# Substitutions in a nanobody designed against the urease operon transcriptional activator

The target was the AraC/XylS-type helix-turn-helix domain of the *Escherichia coli* urease operon transcriptional activator.

Target sequence: QAITHLITQEPQKKWHLDDVAKALFTTPSTLRRHLNREGVSFRQLLLDVRMGMALNYLTFSNYSVFQISHRCGFGSNAYFCDVFKRKYNMTPSQFRLQ

Starting nanobody, numbered sequentially rather than by an antibody scheme: DVQLVESGGGLVQPGGSLRLSCAASGFTVSSYAMGWFRQAPGKEREFIGTILRNTNFIWYAVSEKGRFTISRDNSKNTLYLQMNSLRPEDTAVYYCARKKGPTGPAQFAYWGQGTLVTVSS

Backbone model:
């Protein structure tokens, strides 16, 4: 929702909980309480948003896997591919062949 | 020849449910990634979700909030979109689509003519 929209506008930014709270005109403790009610940590939310962006690029663009990892804010292609495989049980390249 | 024919659209009240069908010919629905899209009056075509070939992996645009479900019936060579908790904002022409080919980063290239869904009191 609002958090997802905010992160997707600047996906390469080093987002911390404090940054998101400030941008949404709330406090870190209020935001943390909200996330706890939803059963998700900020780190996991950020990762999920970036993975969703990756799925979109893999489906609709001709960007390379390397370009996608960078555009989604991952610091290394190897880490991106590892996290993607853990989450979706296939590599980004394999996903694209589906 | 590849053809996709959507059906099941119509007038439905807010809060209602509707199941759209996409009958495919000229190919097997399980052999290609398939997707659902919609276009509301005056707006650009919006992605709803896609089902991958072979794995049955399905993913949805974030905006759906869990109200829509994609499925397929291989025996009928048909793709489905189950829509629940419909809202006036869901009023649109709904399209199914198929990826151009099974390999590479290919766009959705084959489209049906669409089926109109109207959500109104």

All structures and binding outcomes below were predicted by a computer model, and none was measured.

## Arg53Leu

The predicted effect of Arg53Leu was strongly negative, so the starting design remained the reference, meaning the best design so far. Arg53, in the binder's CDR2, had hydrogen-bonded to the backbone of target Leu97 and rested against Gln98 at the target's C-terminus. With leucine, the model found no reliable placement for the nanobody. A shorter, nonpolar side chain probably suited this polar chain end poorly.

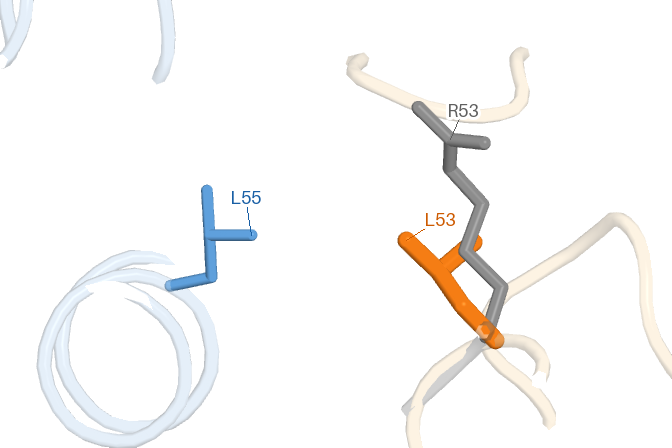
Arg53Leu with target Leu55, the old binder overlaid on the new pose; close-ups show the old side chain in gray, the new one in orange and target residues in blue. Dashes in these pictures mark polar contacts in a single prediction; only those that persist from model to model count as bonds in the text.

## Thr55Asn

Thr55Asn, also in CDR2, was expected to make little difference and was not kept. Threonine had only grazed target Met90 and Gln98, and asparagine made no consistent contact. Elsewhere, binder Asn56 gained a hydrogen bond to target Gln98, while binder Phe57 and Lys65 met target Leu55 and Gln1, respectively. In exchange, binder Arg53 lost its hydrogen bond and binder Trp59 lost contact with target Phe95. These shifts may have offset one another, which suggested that the Arg53 bond could be traded away.

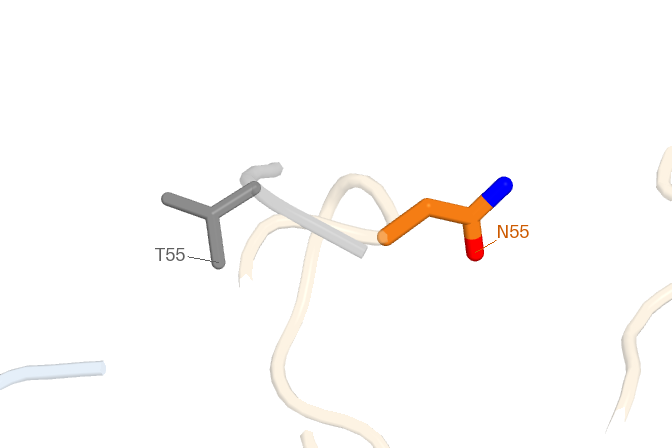
Thr55Asn, with the old binder overlaid on the new pose.

## Leu52Val

Leu52Val was expected to hurt badly and was dropped. This CDR2 leucine had nestled against target Met90, Phe95 and Gln98, whereas the valine variant could not be docked with confidence. Valine is also hydrophobic, but it is one carbon shorter and branches closer to the backbone. It plausibly lacked the reach to cover the methionine and the aromatic ring.

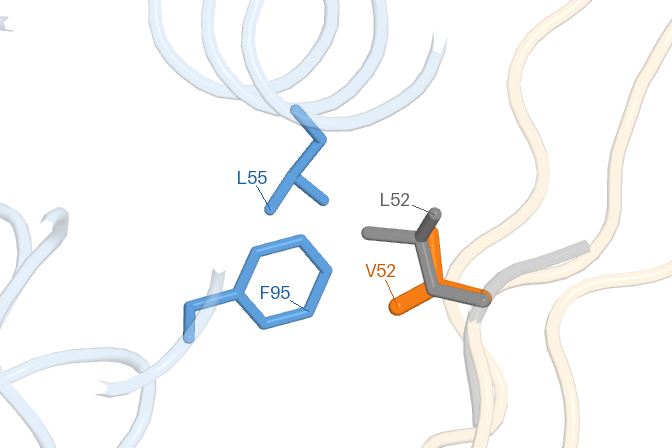
Overlay of Leu52Val with target Leu55 and Phe95.

## Lys100Ser

Lys100Ser, in CDR3, had a positive predicted effect, and this variant became the reference. Neither lysine nor serine touched the target consistently. The gains appeared nearby, where binder Lys99 settled against target Thr59 and the backbone of binder Ala106 hydrogen-bonded to target Asn62. Replacing a long, charged side chain may have let the loop sit better, an indirect benefit from a position outside the interface.

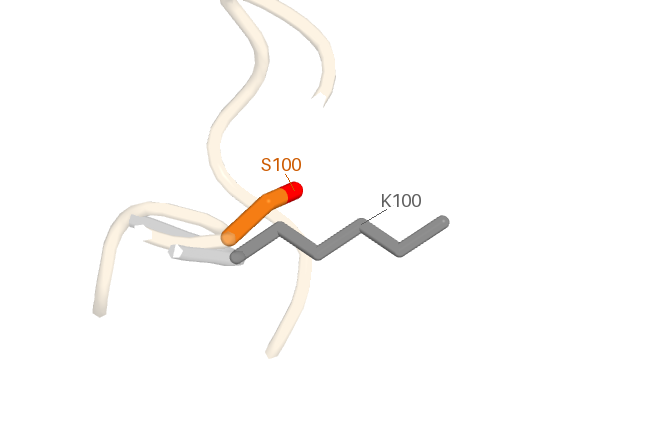
Close-up of Lys100Ser in the binder.

## Thr103Gly

On the Lys100Ser reference, the predicted effect of Thr103Gly was neutral, and threonine stayed. In this background the CDR3 threonine had no lasting contact, and glycine merely brushed target Leu97. Binder Trp59 gained a hydrogen bond to target Thr59, but binder Lys99 and Phe108 lost contact with that residue, and the bond from binder Ala106 to target Asn62 disappeared. The rearrangement brought no net advantage.

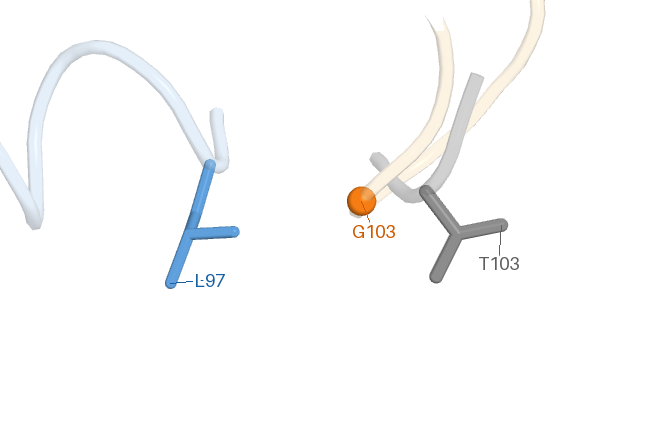
Thr103Gly shown with target Leu97.

## Arg53Ser

Arg53Ser was expected to hurt severely and was discarded. Arginine's contacts with target Leu97 and Gln98 gave way to a complex too uncertain to interpret. Serine can donate a hydrogen bond, but only close to its own backbone, so polarity without length did not appear to be enough here.

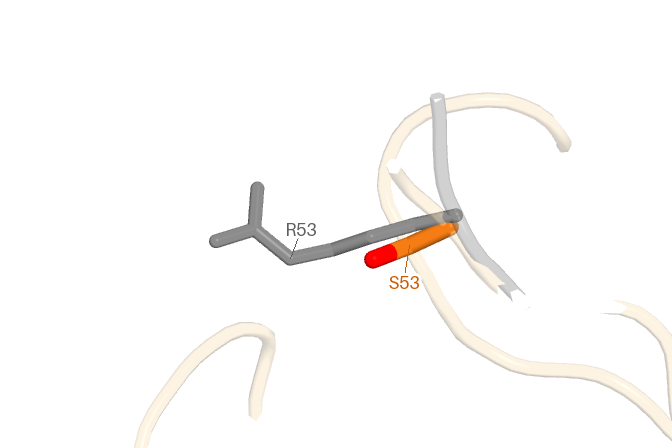
Arg53Ser, with the old binder superimposed on the new pose.

## Ala33Ser

For Ala33Ser, in CDR1, the predicted effect was sharply negative, and the reference stood. Alanine had made only glancing contact with target Gln98, yet adding a hydroxyl left the model without a convincing binding arrangement. That faint contact did not explain so large a loss.

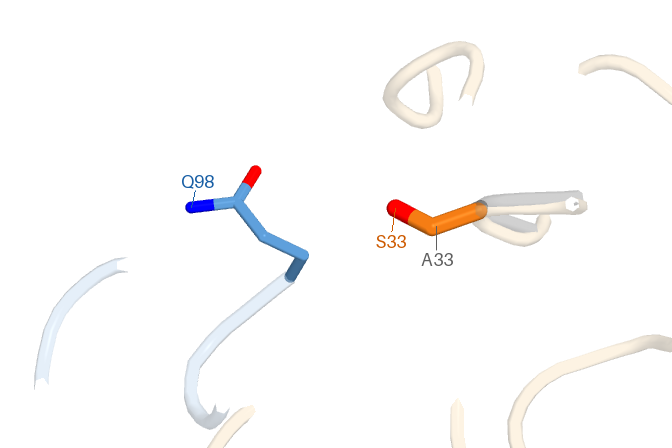
Overlay of Ala33Ser with target Gln98.

## Phe108Met

Phe108Met carried a large negative predicted effect and was not adopted. The CDR3 phenylalanine had lain against target Thr59 and Phe60, the latter also contacted by the binder's framework residues Phe37 and Phe47. No dependable complex emerged with methionine. A flexible hydrophobic chain was probably a poor replacement for a flat ring in this aromatic cluster.

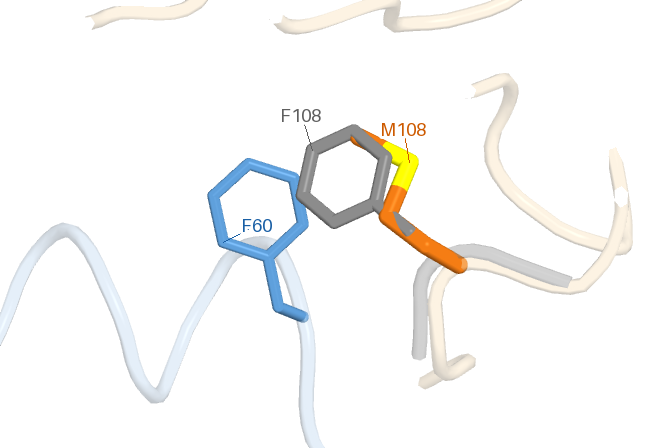
Phe108Met in overlay, shown with target Phe60.

## Phe57Ile

The CDR2 substitution Phe57Ile was expected to hurt greatly, so phenylalanine was retained. Its ring had spanned target Tyr88, Met90 and Phe95, while the isoleucine variant had no well-defined docking position. Aromatic and sulfur-containing side chains pack well against a broad ring, and the smaller, beta-branched isoleucine likely covered less of this patch.

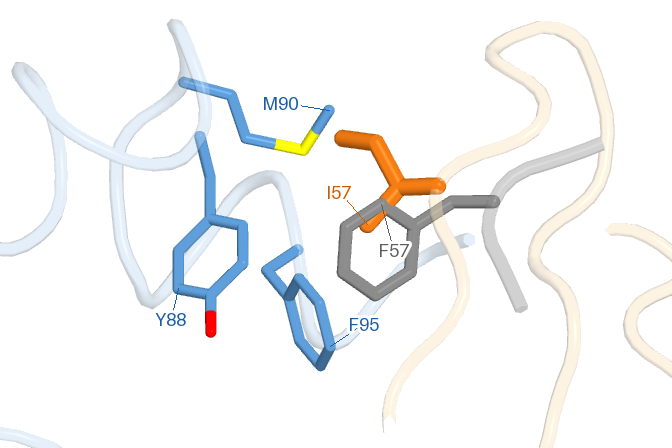
Phe57Ile with target Tyr88, Met90 and Phe95.

## Phe108Val

With Phe108Val, the predicted effect was heavily negative, leaving the reference unchanged. Once the ring that met target Thr59 and Phe60 was removed, the nanobody's placement again became uncertain. Both a flexible and a compact hydrophobic replacement had now fared poorly, pointing to a need for phenylalanine's size or aromatic shape.

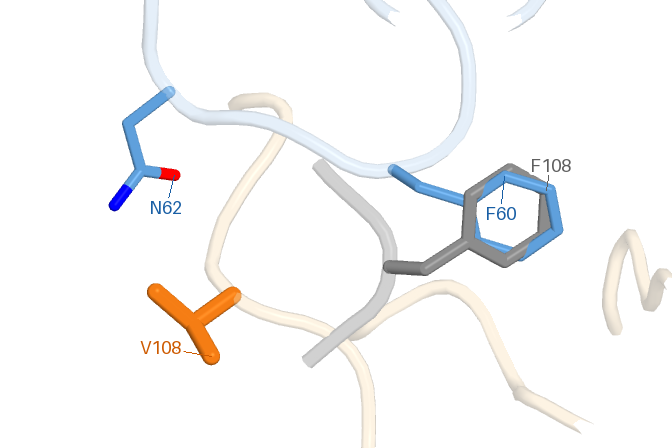
Overlay of Phe108Val with target Phe60 and Asn62.

## Arg53Tyr

Arg53Tyr was expected to hurt a great deal and was set aside. Where arginine had engaged target Leu97 and Gln98, tyrosine gave no trustworthy pose, despite offering both bulk and a hydrogen-bond donor. Leucine, serine and tyrosine all lack arginine's positive charge and long, flexible reach. Either property could have mattered, and these variants did not separate them.

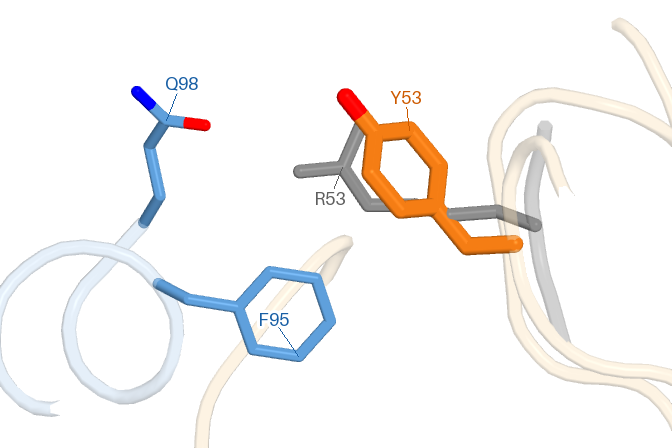
Arg53Tyr in overlay, shown with target Phe95 and Gln98.

## Ile58Thr

Ile58Thr was expected to help slightly, and it joined Lys100Ser in the reference. Neither residue at this CDR2 position held a contact with the target, but the adjacent binder Trp59 gained a hydrogen bond to target Thr59. Threonine keeps isoleucine's beta branch while being smaller and more polar, so it may have subtly adjusted the segment that presents the tryptophan.

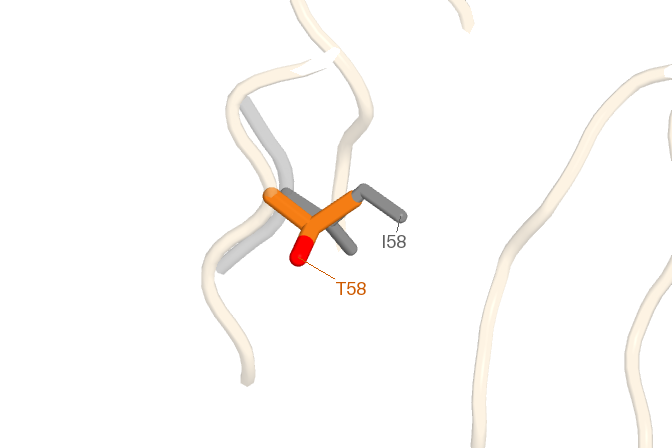
Close-up of Ile58Thr in the binder.

## Thr103Gly on the Ile58Thr/Lys100Ser background

In this setting, the predicted effect of Thr103Gly was probably negative, and it was not carried forward. Binder Thr103 now leaned on target Leu97. Glycine instead made backbone-to-backbone hydrogen bonds with target Arg96 and Leu97, and binder Pro105 reached target Ser61. However, binder Phe37 lost contact with target Phe60, and binder Trp59 lost its hydrogen bond to target Thr59. The new bonds along CDR3 may have come at the expense of fit elsewhere.

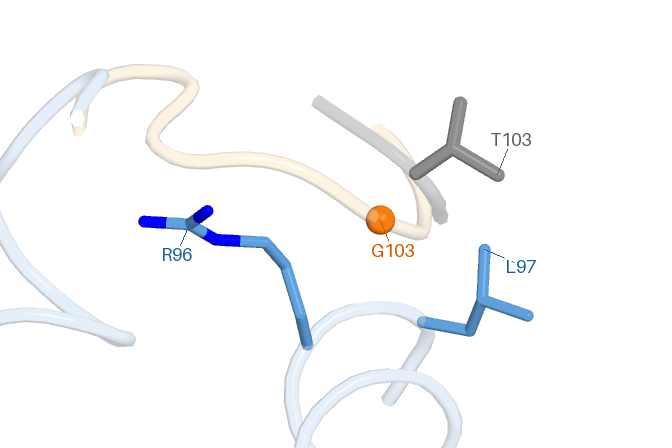
Thr103Gly with target Arg96 and Leu97.

## Ala33Gln

A small positive effect was predicted for Ala33Gln, making Ala33Gln/Ile58Thr/Lys100Ser the reference. Alanine had skimmed target Gln98, and the longer glutamine lightly touched both target Thr59 and Gln98. Extra reach might account for the modest gain. Serine had fared far worse here on an earlier reference, so a general preference for polar residues could not be inferred.

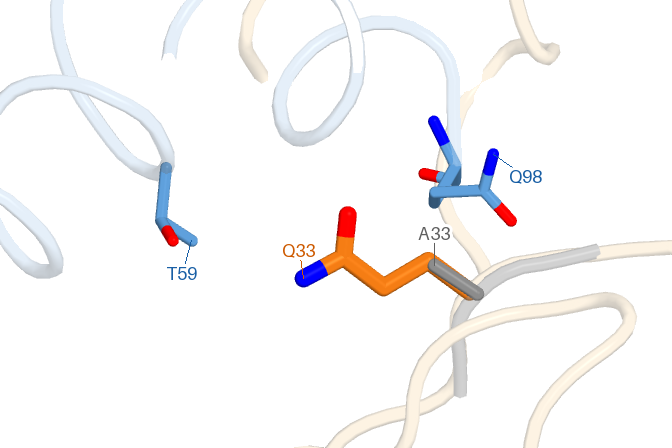
Ala33Gln with target Thr59 and Gln98.

## Trp59Val

Trp59Val was expected to hurt substantially and was rejected. The CDR2 tryptophan had stretched across target Leu55, Asn56, Thr59, Phe60 and Phe95. With valine, the model could not settle on a bound arrangement. The large indole ring bridged the target's helix around Leu55 and its C-terminal helix, a span that valine was presumably too small to cover.

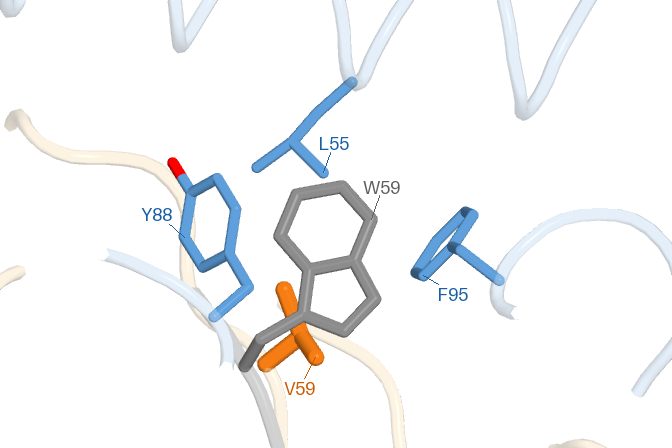
Overlay of Trp59Val with target Leu55, Tyr88 and Phe95.

## Gly104Ser

Gly104Ser was expected neither to help nor to hurt, so the reference kept glycine. Neither residue at this CDR3 position engaged the target steadily. Binder Lys65, Thr103 and Pro105 picked up contacts with target Gln1, Leu97 and Asn62, respectively, but these additions apparently contributed little.

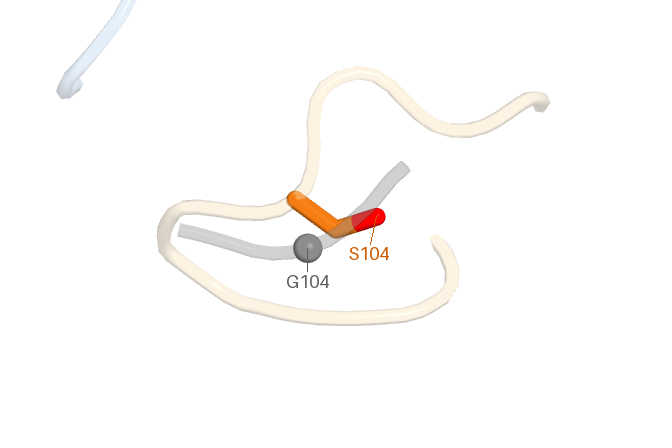
Close-up of Gly104Ser in the binder.

## Phe57Ile on the Ala33Gln/Ile58Thr/Lys100Ser background

The predicted effect of Phe57Ile on this reference was negative, and it was not kept. Phenylalanine had contacted target Tyr88 and Phe95, but isoleucine held only Tyr88, and binder Leu52 lost contact with target Met90. Binder Lys65 gained packing and a hydrogen bond with target Gln1, and binder Pro105 met target Asn62, without making up the difference. The penalty was milder than before, perhaps because the improved background tolerated it better, but both comparisons favored the ring.

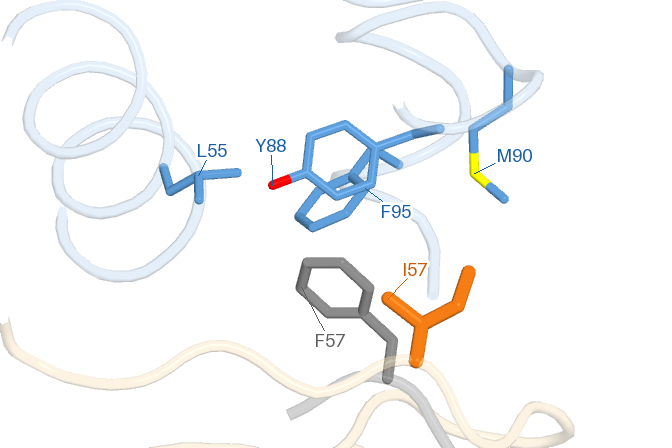
Phe57Ile with target Leu55, Tyr88, Met90 and Phe95.

## Ala33Gln/Ile58Thr/Lys100Ser

The best design overall carried Ala33Gln/Ile58Thr/Lys100Ser. Their combined predicted effect relative to the start was strongly positive, although confidence in the modelled interface was only moderate.

Final sequence: DVQLVESGGGLVQPGGSLRLSCAASGFTVSSYQMGWFRQAPGKEREFIGTILRNTNFTWYAVSEKGRFTISRDNSKNTLYLQMNSLRPEDTAVYYCARKSGPTGPAQFAYWGQGTLVTVSS

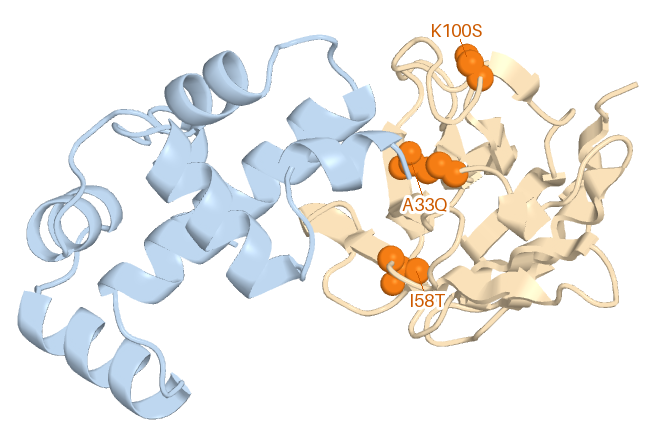
The whole final complex, with the target in pale blue, the binder in pale orange and the side chains that differ from the start as orange spheres.

For this target, the predictions favored a largely aromatic, hydrophobic binding surface. In the binder's CDR2, that meant a broad Trp59 over target Leu55, Asn56, Thr59, Phe60 and Phe95, a ring at position 57 against target Tyr88 and Phe95, and leucine's reach at position 52 toward target Met90, Phe95 and Gln98. In CDR3, they favored Phe108 against target Thr59 and Phe60. Binder Phe37 and Phe47 also met target Phe60, though neither was varied.

The polar links ran to the target's backbone, from binder Arg53 to Leu97 and from binder Lys99 to Thr59. Arginine was strongly preferred over every replacement tried, while Lys99 went untested.

The predicted gains came from positions with little or no direct contact: glutamine at binder position 33, threonine at 58 and serine at 100. The predictions argued against shortening Leu52, replacing Arg53, putting serine at 33, or swapping the rings at 57, 59 and 108 for nonaromatic side chains. They also gave no support for adding peripheral contacts at the cost of this central packing.